An arginine projects from a loop at one side of this binding site, offering a charged tip for polar partners and a long stem to pack against. It belongs to the target, a bacterial TfoX N-terminal domain-containing protein. Every structure and binding effect described here is a computer prediction, not a measurement.

Target sequence: MGTKGKTEASSFFWKTAEELMGRPDISEGTLMGFPCLRRVDGGFFATCDHRSGHLIVKLSRERVQEIITQGQGEPFAPAGRVFKEWALVEQRDTKKWQDLMDEAIQFVGGANR

Starting binder, a helical miniprotein of 88 residues: SKKEKEEFKEILKFLKENSKYTLGAIAYVGSSDEQQKELLSKPFSEKERKNNKIFLKAAKFMEKKTEDELIKKKYKKMIKKLKEILSN

The two are predicted to dock like this:
């Protein structure tokens, strides 16, 4: 099992990511001991909170604010410091999470991120 | 070495037990220069400074173990910034 750092709570996230990880330009990586999703040519674009399984996804500030305003996500502030380029998404929805991760892939690949 | 291996295990335990701070460190490294500057504009508490010392050790170990040059670069940047923060 190559799923070190993956938990029962995070199973929905990894199931949702399964199709993405079949792409040759996407891979699983590890940062600070936690598994994350990254582009093979660039940066990390998504992970989850291993305790809750909630999606943590990197997007532009404008897109993050839009998602929050629309009620589709929440600010990511894991210890009180707000990360304006990351959104926290609690409601499990396979298509929504895949769409957001696809946006994130384009964002981190299109900008020097 | 046996001493380095034991220290690494302790660092990994810390990272897992403090997942919200660890997720913050991950997101920080992945943030733009502008966002990083904004995040650092607030002073760090004593607890945050203690955590930053451990994050510095963690980043150094991870940088040495990582074979991916893109990821090594991210760790090197994190190391540089944490050293600056802790020297104040």
């Amino acid at each position: 099992m190559g799923t070190k750092g993956k938990t029962e709570a995070s199973s929905f996230f990894w199931k949702t990511a399964e199709e993405l990880m079949g792409r040759p330009d996407i891979s699983e990586g590890t940062l600070m001991g936690f598994p994350c999703l990254r582009r093979v040519d660039g940066g990390f674009f998504a992970t989850c909170d291993h305790r809750s399984g909630h999606l943590i996804v990197k997007l532009s500030r404008e897109r993050v604010q839009e998602i929050i305003t629309q009620g589709q996500g929440e600010p990511f502030a894991p210890a009180g410091r707000v990360f304006k380029e990351w959104a926290l998404v609690e409601q499990r929805d396979t298509k929504k999470w895949q769409d957001l991760m696809d946006e994130a892939i384009q964002f981190v690949g299109g900008a020097n991120r | 070495s046996k001493k380095e291996k034991e220290e690494f295990k302790e660092i990994l335990k810390f990272l897992k037990e403090n997942s919200k701070y660890t997720l913050g460190a991950i997101a920080y490294v992945g943030s733009s220069d502008e966002q990083q500057k904004e995040l650092l504009s607030k002073p760090f508490s004593e607890k945050e400074r203690k955590n930053n010392k451990i994050f510095l050790k963690a980043a150094k170990f991870m940088e040495k173990k990582t074979e991916d040059e893109l990821i090594k670069k991210k760790y090197k940047k994190m190391i540089k910034k944490l050293k600056e923060i802790l020297s104040n």

The arginine is the target's Arg81, which the binder surrounds with its third helix, the following loop and Glu48. The binder's second helix lies on a largely hydrophobic surface that includes the target's Leu31, Met32, Phe34, Phe83 and Trp86, while its fifth helix reaches the target's Arg38.

## Candidate 1: K42Q

The binder's Lys42, in the loop after the third helix, hydrogen-bonds through its backbone to the target's Arg81. K42Q probably leaves the binder holding the target just as tightly, according to the prediction. Gln42 also hydrogen-bonds to Arg81, so one polar contact seems to stand in for another. The starting design is retained.

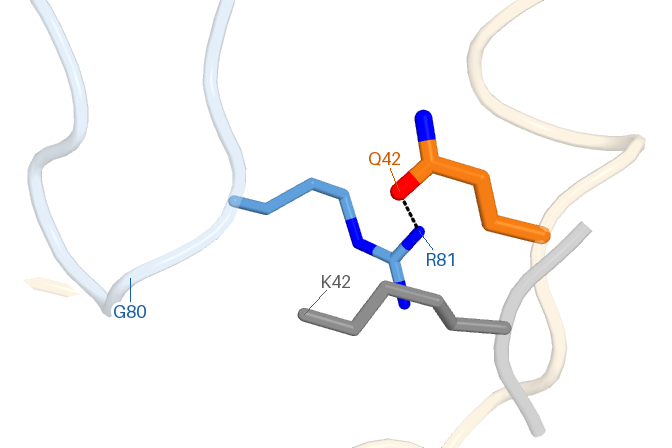
K42Q beside the target's Gly80 and Arg81, with the old side chain in gray, the new one in orange and target residues in blue. The close-ups each come from a single predicted structure, whose polar contacts are dashed; the text goes by what most predictions agree on, which may be fewer bonds.

## Candidate 2: Q35E

Gln35, in the binder's third helix, hydrogen-bonds to the backbone of the target's Lys84. Compared with the starting design, the binder carrying Q35E shows a gain in predicted affinity. Glu35 packs against the target's Phe83, Lys84 and Glu85 and hydrogen-bonds to the backbone of both Lys84 and Glu85. A carboxylate is a good acceptor for backbone NH groups, which may outweigh the like charge of nearby Glu85. Q35E is carried forward.

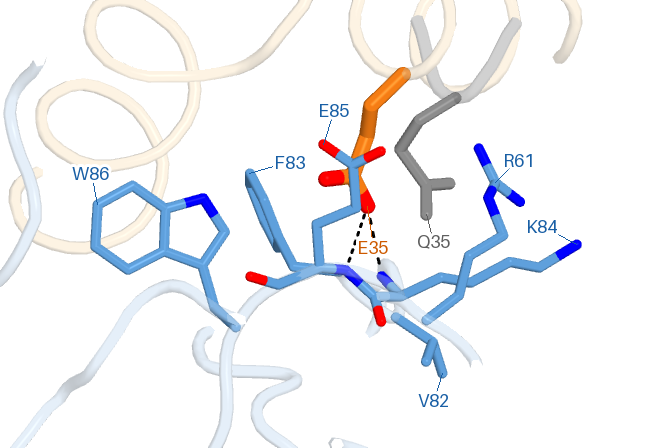
Q35E with the target's Arg61 and the stretch from Val82 to Trp86.

## Candidate 3: L40I

Leu40, also in the binder's third helix, has no lasting contact with the target. For L40I, the computed binding verdict is neutral. Ile40 only grazes the target's Arg81, and exchanging similar hydrophobic groups at the margin of the site presumably changes little. Leucine stays.

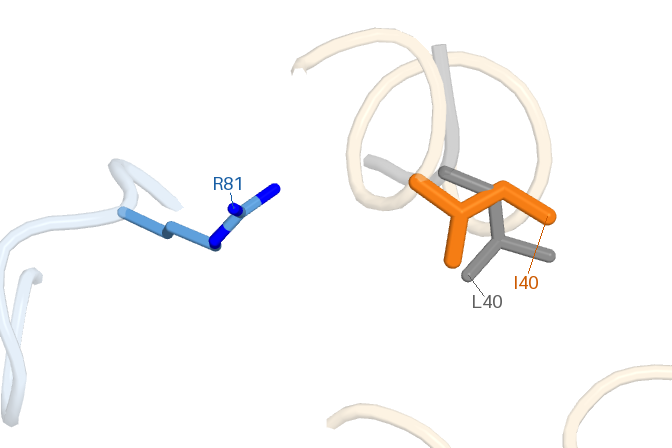
L40I near the target's Arg81.

## Candidate 4: F44Y

The binder's Phe44, a loop residue, rests against the target's Arg81. The predicted effect of F44Y on binding, judged against the best design so far, is a reduction. Tyr44 rests against the same arginine, so the contacts do not explain the loss. Possibly the added hydroxyl gives up water without finding a partner on the target. The mutation is dropped.

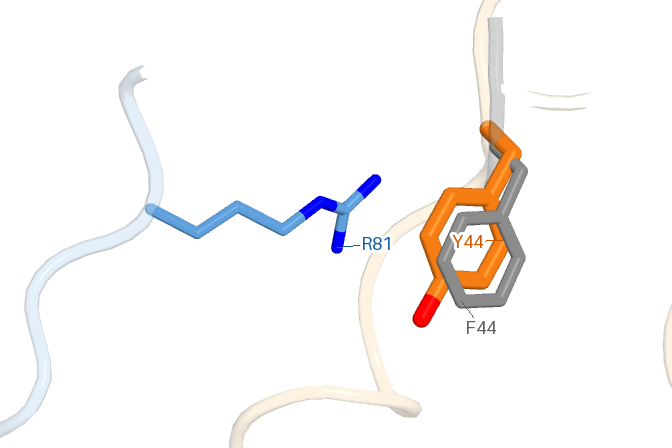
F44Y against the target's Arg81.

## Candidate 5: K42Q with Glu35 present

In the design containing Glu35, the binder's Lys42 just brushes the target's Arg81. Introduced here, K42Q is expected to conserve affinity. Gln42 again forms a hydrogen bond to Arg81, but an exposed bond of this kind competes with water and may be worth little. Lysine stays.

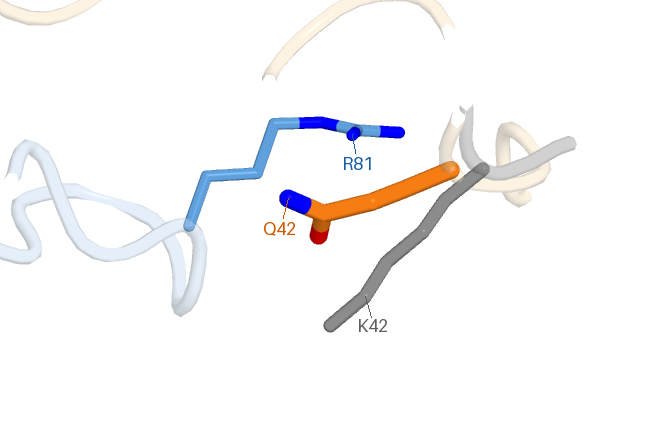
K42Q alongside the target's Arg81.

## Candidate 6: D68E/I71A

The binder's Asp68, in a loop, forms a salt bridge with the target's Arg38, and Ile71, in the fifth helix, packs against the target's Arg38 and Phe44. D68E/I71A is predicted to leave the binder holding the target far less tightly. The complex cannot be modelled with confidence, so the new contacts are unknown. Alanine removes hydrophobic bulk and glutamate moves the charge outward; either could be responsible. Both are discarded.

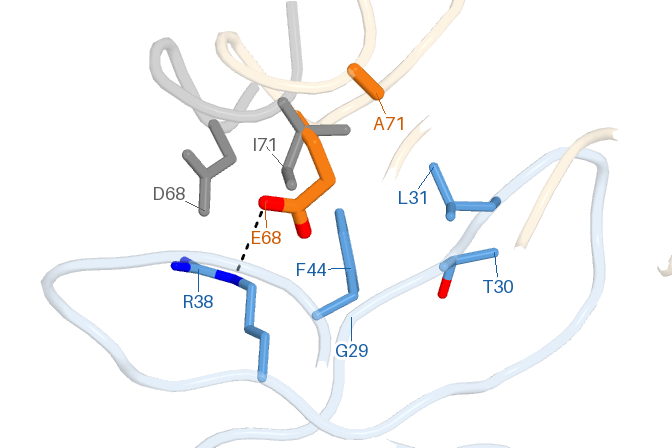
D68E/I71A with the target's Gly29, Thr30, Leu31, Arg38 and Phe44.

## Candidate 7: L15F/P43Y

Leu15, in the binder's first helix, lightly touches the target's Met32 and Phe34, while the loop residue Pro43 hydrogen-bonds through its backbone to the target's Arg81. Compared with the best design so far, the binder carrying L15F/P43Y shows a large loss of predicted affinity.

Phe15 packs against Met32 and Phe34, and Tyr43 against the target's Arg81 and Phe83. However, the backbone bonds to Arg81 from binder positions 39 and 43 disappear, as does the salt bridge between the binder's Glu34 and the target's Arg61. Removing proline may loosen the loop, although the larger residue at 15 could also shift the fit. Neither is kept.

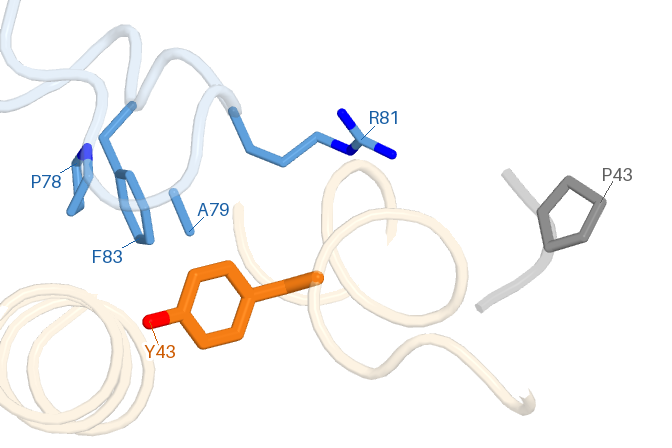
P43Y, with the old binder laid onto the new pose, near the target's Pro78, Ala79, Arg81 and Phe83.

## Candidate 8: E35F

The binder's Glu35 lies along the target's Phe83, Lys84 and Glu85, hydrogen-bonding to the backbone of the latter pair. For E35F, the predicted binding verdict is unfavorable. Phe35 still packs against Phe83 and Lys84, but its ring cannot make those hydrogen bonds, and the binder's Ser19 also loses hold of the target's Arg51. Packing alone seems a poor substitute here, and glutamate stays.

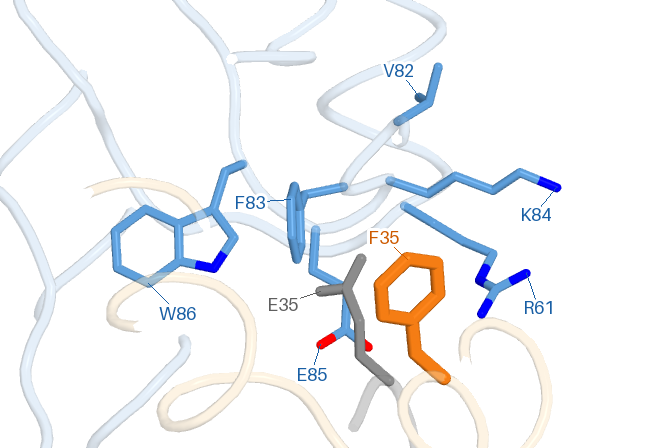
E35F with the target's Arg61, Phe83, Lys84, Glu85 and Trp86.

## Candidate 9: L70F

Leu70, in the binder's fifth helix, leans on the target's Asp41. The computed effect of L70F on binding, relative to the best design so far, is neutral. Phe70 leans on the target's neighboring Gly42 instead, apparently trading one shallow contact for another. It is not adopted.

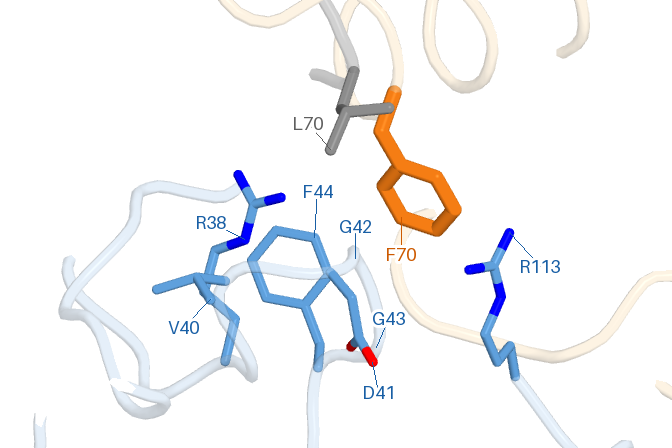
L70F near the target's Arg38 and the stretch from Val40 to Phe44.

## Candidate 10: T22Y/K42Y

Thr22, in the binder's second helix, packs against the target's Phe34, and Lys42 makes only glancing contact with the target's Arg81. Introduced together, T22Y/K42Y gives a predicted affinity that is severely compromised. Tyr22 keeps the Phe34 contact and adds packing and hydrogen bonds with the target's His50, while Tyr42 has no stable partner on the target. These contacts do not account for the loss, nor can it be assigned to one tyrosine. Both are dropped.

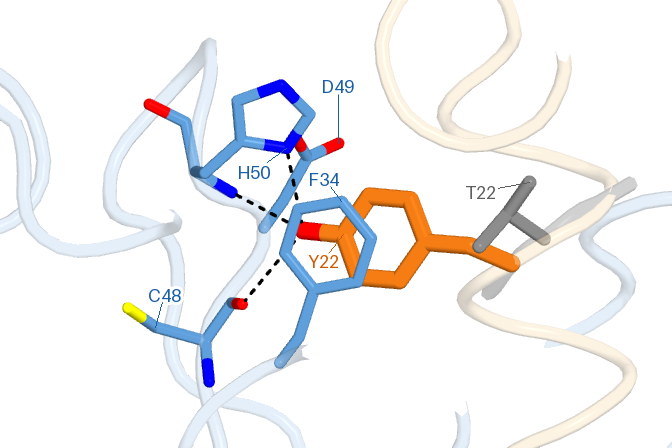
T22Y with the target's Phe34, Cys48, Asp49 and His50.

## Candidate 11: F44Y/K65R

The binder's Phe44 packs against the target's Arg81, whereas Lys65, in the fourth helix, has no regular contact with the target. F44Y/K65R probably weakens binding, the prediction indicates. Tyr44 stays on Arg81, Arg65 finds no partner, and the bridge from the binder's Glu34 to the target's Arg61 is lost. Since F44Y alone is also unfavorable, the tyrosine is the likelier cause. Neither is kept.

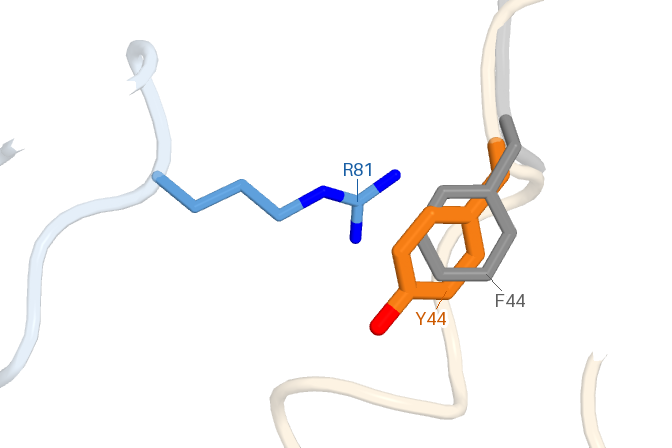
F44Y next to the target's Arg81.

## Candidate 12: E35H

The binder's Glu35 combines packing on the target's Phe83, Lys84 and Glu85 with hydrogen bonds to the backbone there. Against the best design so far, the binder carrying E35H shows a loss of modelled affinity. His35 preserves the packing and removes the like-charge pairing, yet the hydrogen bonds vanish, along with the binder's Glu34 bridge to the target's Arg61. Taken with glutamine and phenylalanine, this suggests that bonding to the backbone is what counts at 35. Glutamate stays.

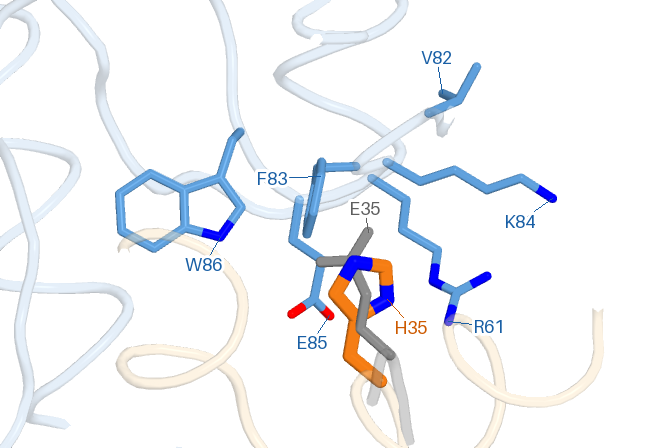
E35H with the target's Arg61, Phe83, Lys84, Glu85 and Trp86.

## Candidate 13: G30N/K74E

Gly30, in the binder's second helix, makes a backbone hydrogen bond to the target's Lys58, and Lys74, in the fifth helix, packs against the target's Phe44. For G30N/K74E, the predicted binding verdict is favorable.

Asn30 keeps the Lys58 bond and adds packing against the target's Phe44 and Trp86. Glu74 packs against the target's Leu31 and Arg38 and forms a salt bridge with that arginine. Filling the space beside glycine and reversing a charge near Arg38 could each help, but their contributions cannot be separated. Both are carried forward.

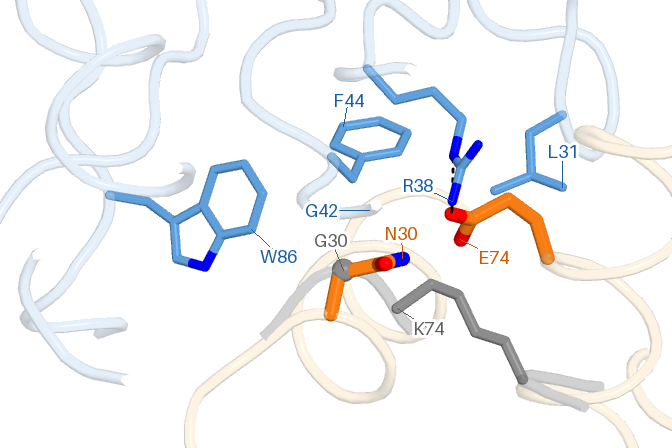
G30N/K74E with the target's Leu31, Arg38, Gly42, Phe44 and Trp86.

## Candidate 14: I26W/Y75K

Ile26, in the binder's second helix, sits among the target's Leu31, Met32, Phe34 and Phe44. Tyr75, in the fifth helix, packs against Leu31 and Met32 and hydrogen-bonds to the Met32 backbone. The predicted effect of I26W/Y75K on binding, judged against the best design so far, is a large reduction.

Trp26 gives up Met32 and Phe34 and reaches toward the target's Cys36, Ala46, Thr47 and Trp86. Lys75 retains only the packing on Met32. The indole may be too bulky, and lysine brings a charge to a hydrophobic patch; either could do the damage. Both are discarded.

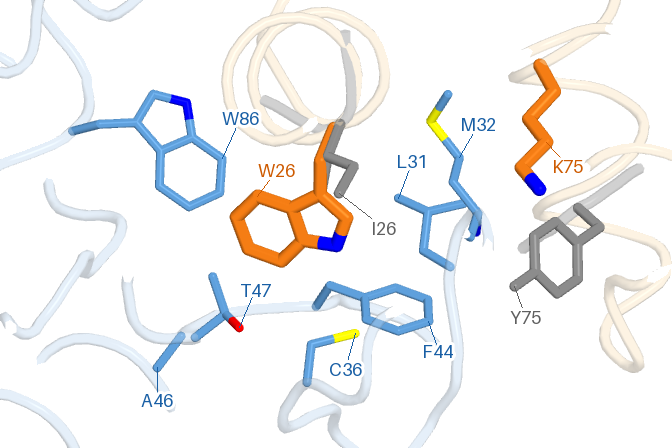
I26W/Y75K among the target's Leu31, Met32, Cys36, Phe44, Ala46, Thr47 and Trp86.

## Candidate 15: Y21E/K42Q

Tyr21, in the binder's second helix, packs against the target's Ala79, and Lys42 now packs against the target's Arg81 and bonds to it through the backbone. With Y21E/K42Q introduced, computed affinity is conserved. Glu21 scarcely reaches Ala79, while Gln42 keeps the backbone bond, which needs no particular side chain. The lost packing appears dispensable, but the pair is not adopted.

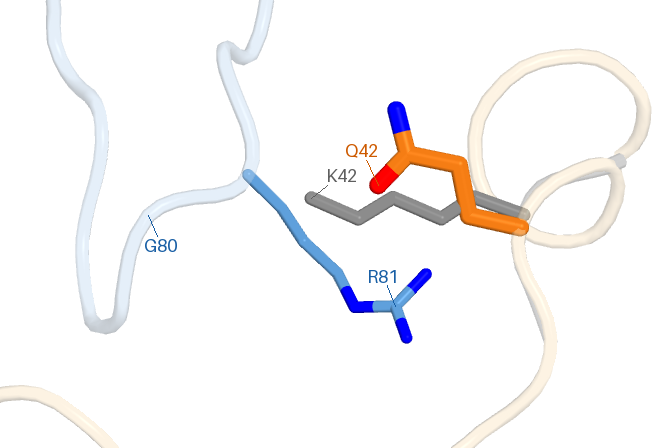
K42Q by the target's Gly80 and Arg81.

## Candidate 16: K16S/L70D

Lys16, in the binder's first helix, packs against the target's His50 and makes a backbone hydrogen bond to its Arg51. The binder's Leu70 now rests on the target's Arg38 and Val40. K16S/L70D is expected to leave binding about as tight as before. Ser16 loses touch with the target, while Asp70 hydrogen-bonds to the target's Ser27 and forms a salt bridge with Arg38. A loss and a gain may cancel, or both may be minor. Neither is kept.

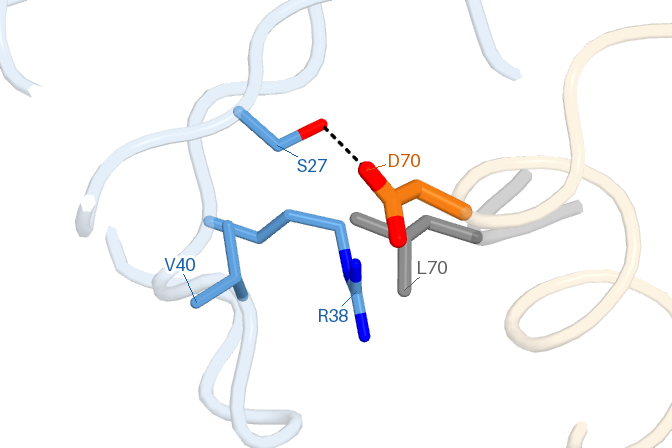
L70D with the target's Ser27, Arg38 and Val40.

## Candidate 17: F8L

Phe8, in the binder's first helix, has no persistent contact with the target. Compared with the best design so far, the binder carrying F8L shows a gain in predicted affinity. Leu8 makes no steady contact either, but the binder's Lys16 now packs against the target's Gly33 and Phe34 and hydrogen-bonds to the Gly33 backbone. The effect seems indirect, perhaps because a smaller side chain lets the helix settle differently. F8L is kept.

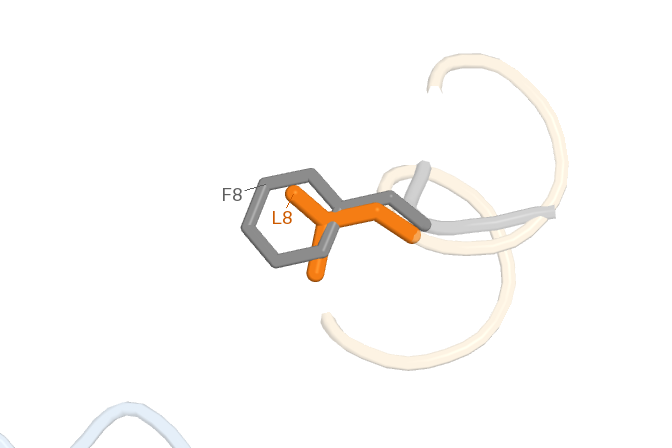
F8L, with no target residue close enough to be drawn.

## The final design and the needs of the site

The best design overall carries F8L/G30N/Q35E/K74E. Its interface is modelled with confidence, and its predicted binding is far better than that of the start.

Final sequence: SKKEKEELKEILKFLKENSKYTLGAIAYVNSSDEEQKELLSKPFSEKERKNNKIFLKAAKFMEKKTEDELIKKEYKKMIKKLKEILSN

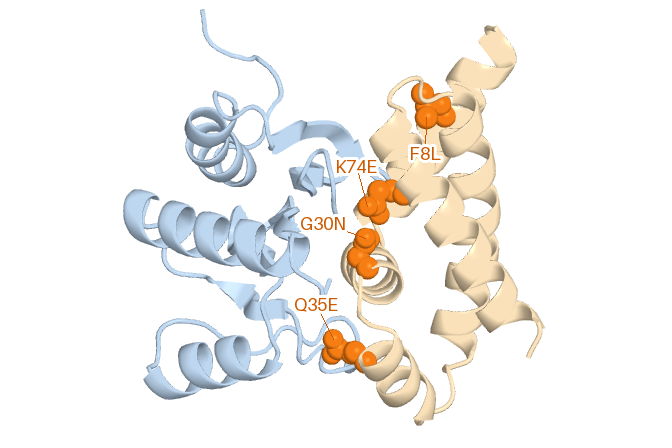
The whole final complex, with the target in pale blue, the binder in pale orange and side chains that differ from the start as orange spheres.

The predictions favor a hydrophobic center. The binder's Leu23, Ile26, Ala27, Tyr75 and Met78 cover the surface running from the target's Leu31, Met32 and Phe34 to its Phe83 and Trp86, with Ile71 alongside. Leucine at binder position 8 appears to support this fit indirectly.

Around that center, they favor well-placed polar groups: glutamate at binder position 35 for the backbone of the target's Lys84 and Glu85, and, as a pair, asparagine at 30 beside the target's Trp86 and glutamate at 74 near its Arg38, although that salt bridge does not persist in the final model. The target's Arg81 is held by the binder's backbone at 39, 42 and 43, the ring of Phe44 and the charge of Glu48. Binder positions 16, 21, 40, 42 and 70 tolerate some change.

The predictions argue against phenylalanine or histidine at binder position 35 and tyrosine at 44. They also warn, on the evidence of paired mutations only, against enlarging binder residues 15, 22 or 26, replacing Pro43 or Tyr75, placing tyrosine at 42, or altering Asp68 and Ile71. On this target, added bulk and extra contacts seem to be no substitute for close fit and satisfied hydrogen bonds.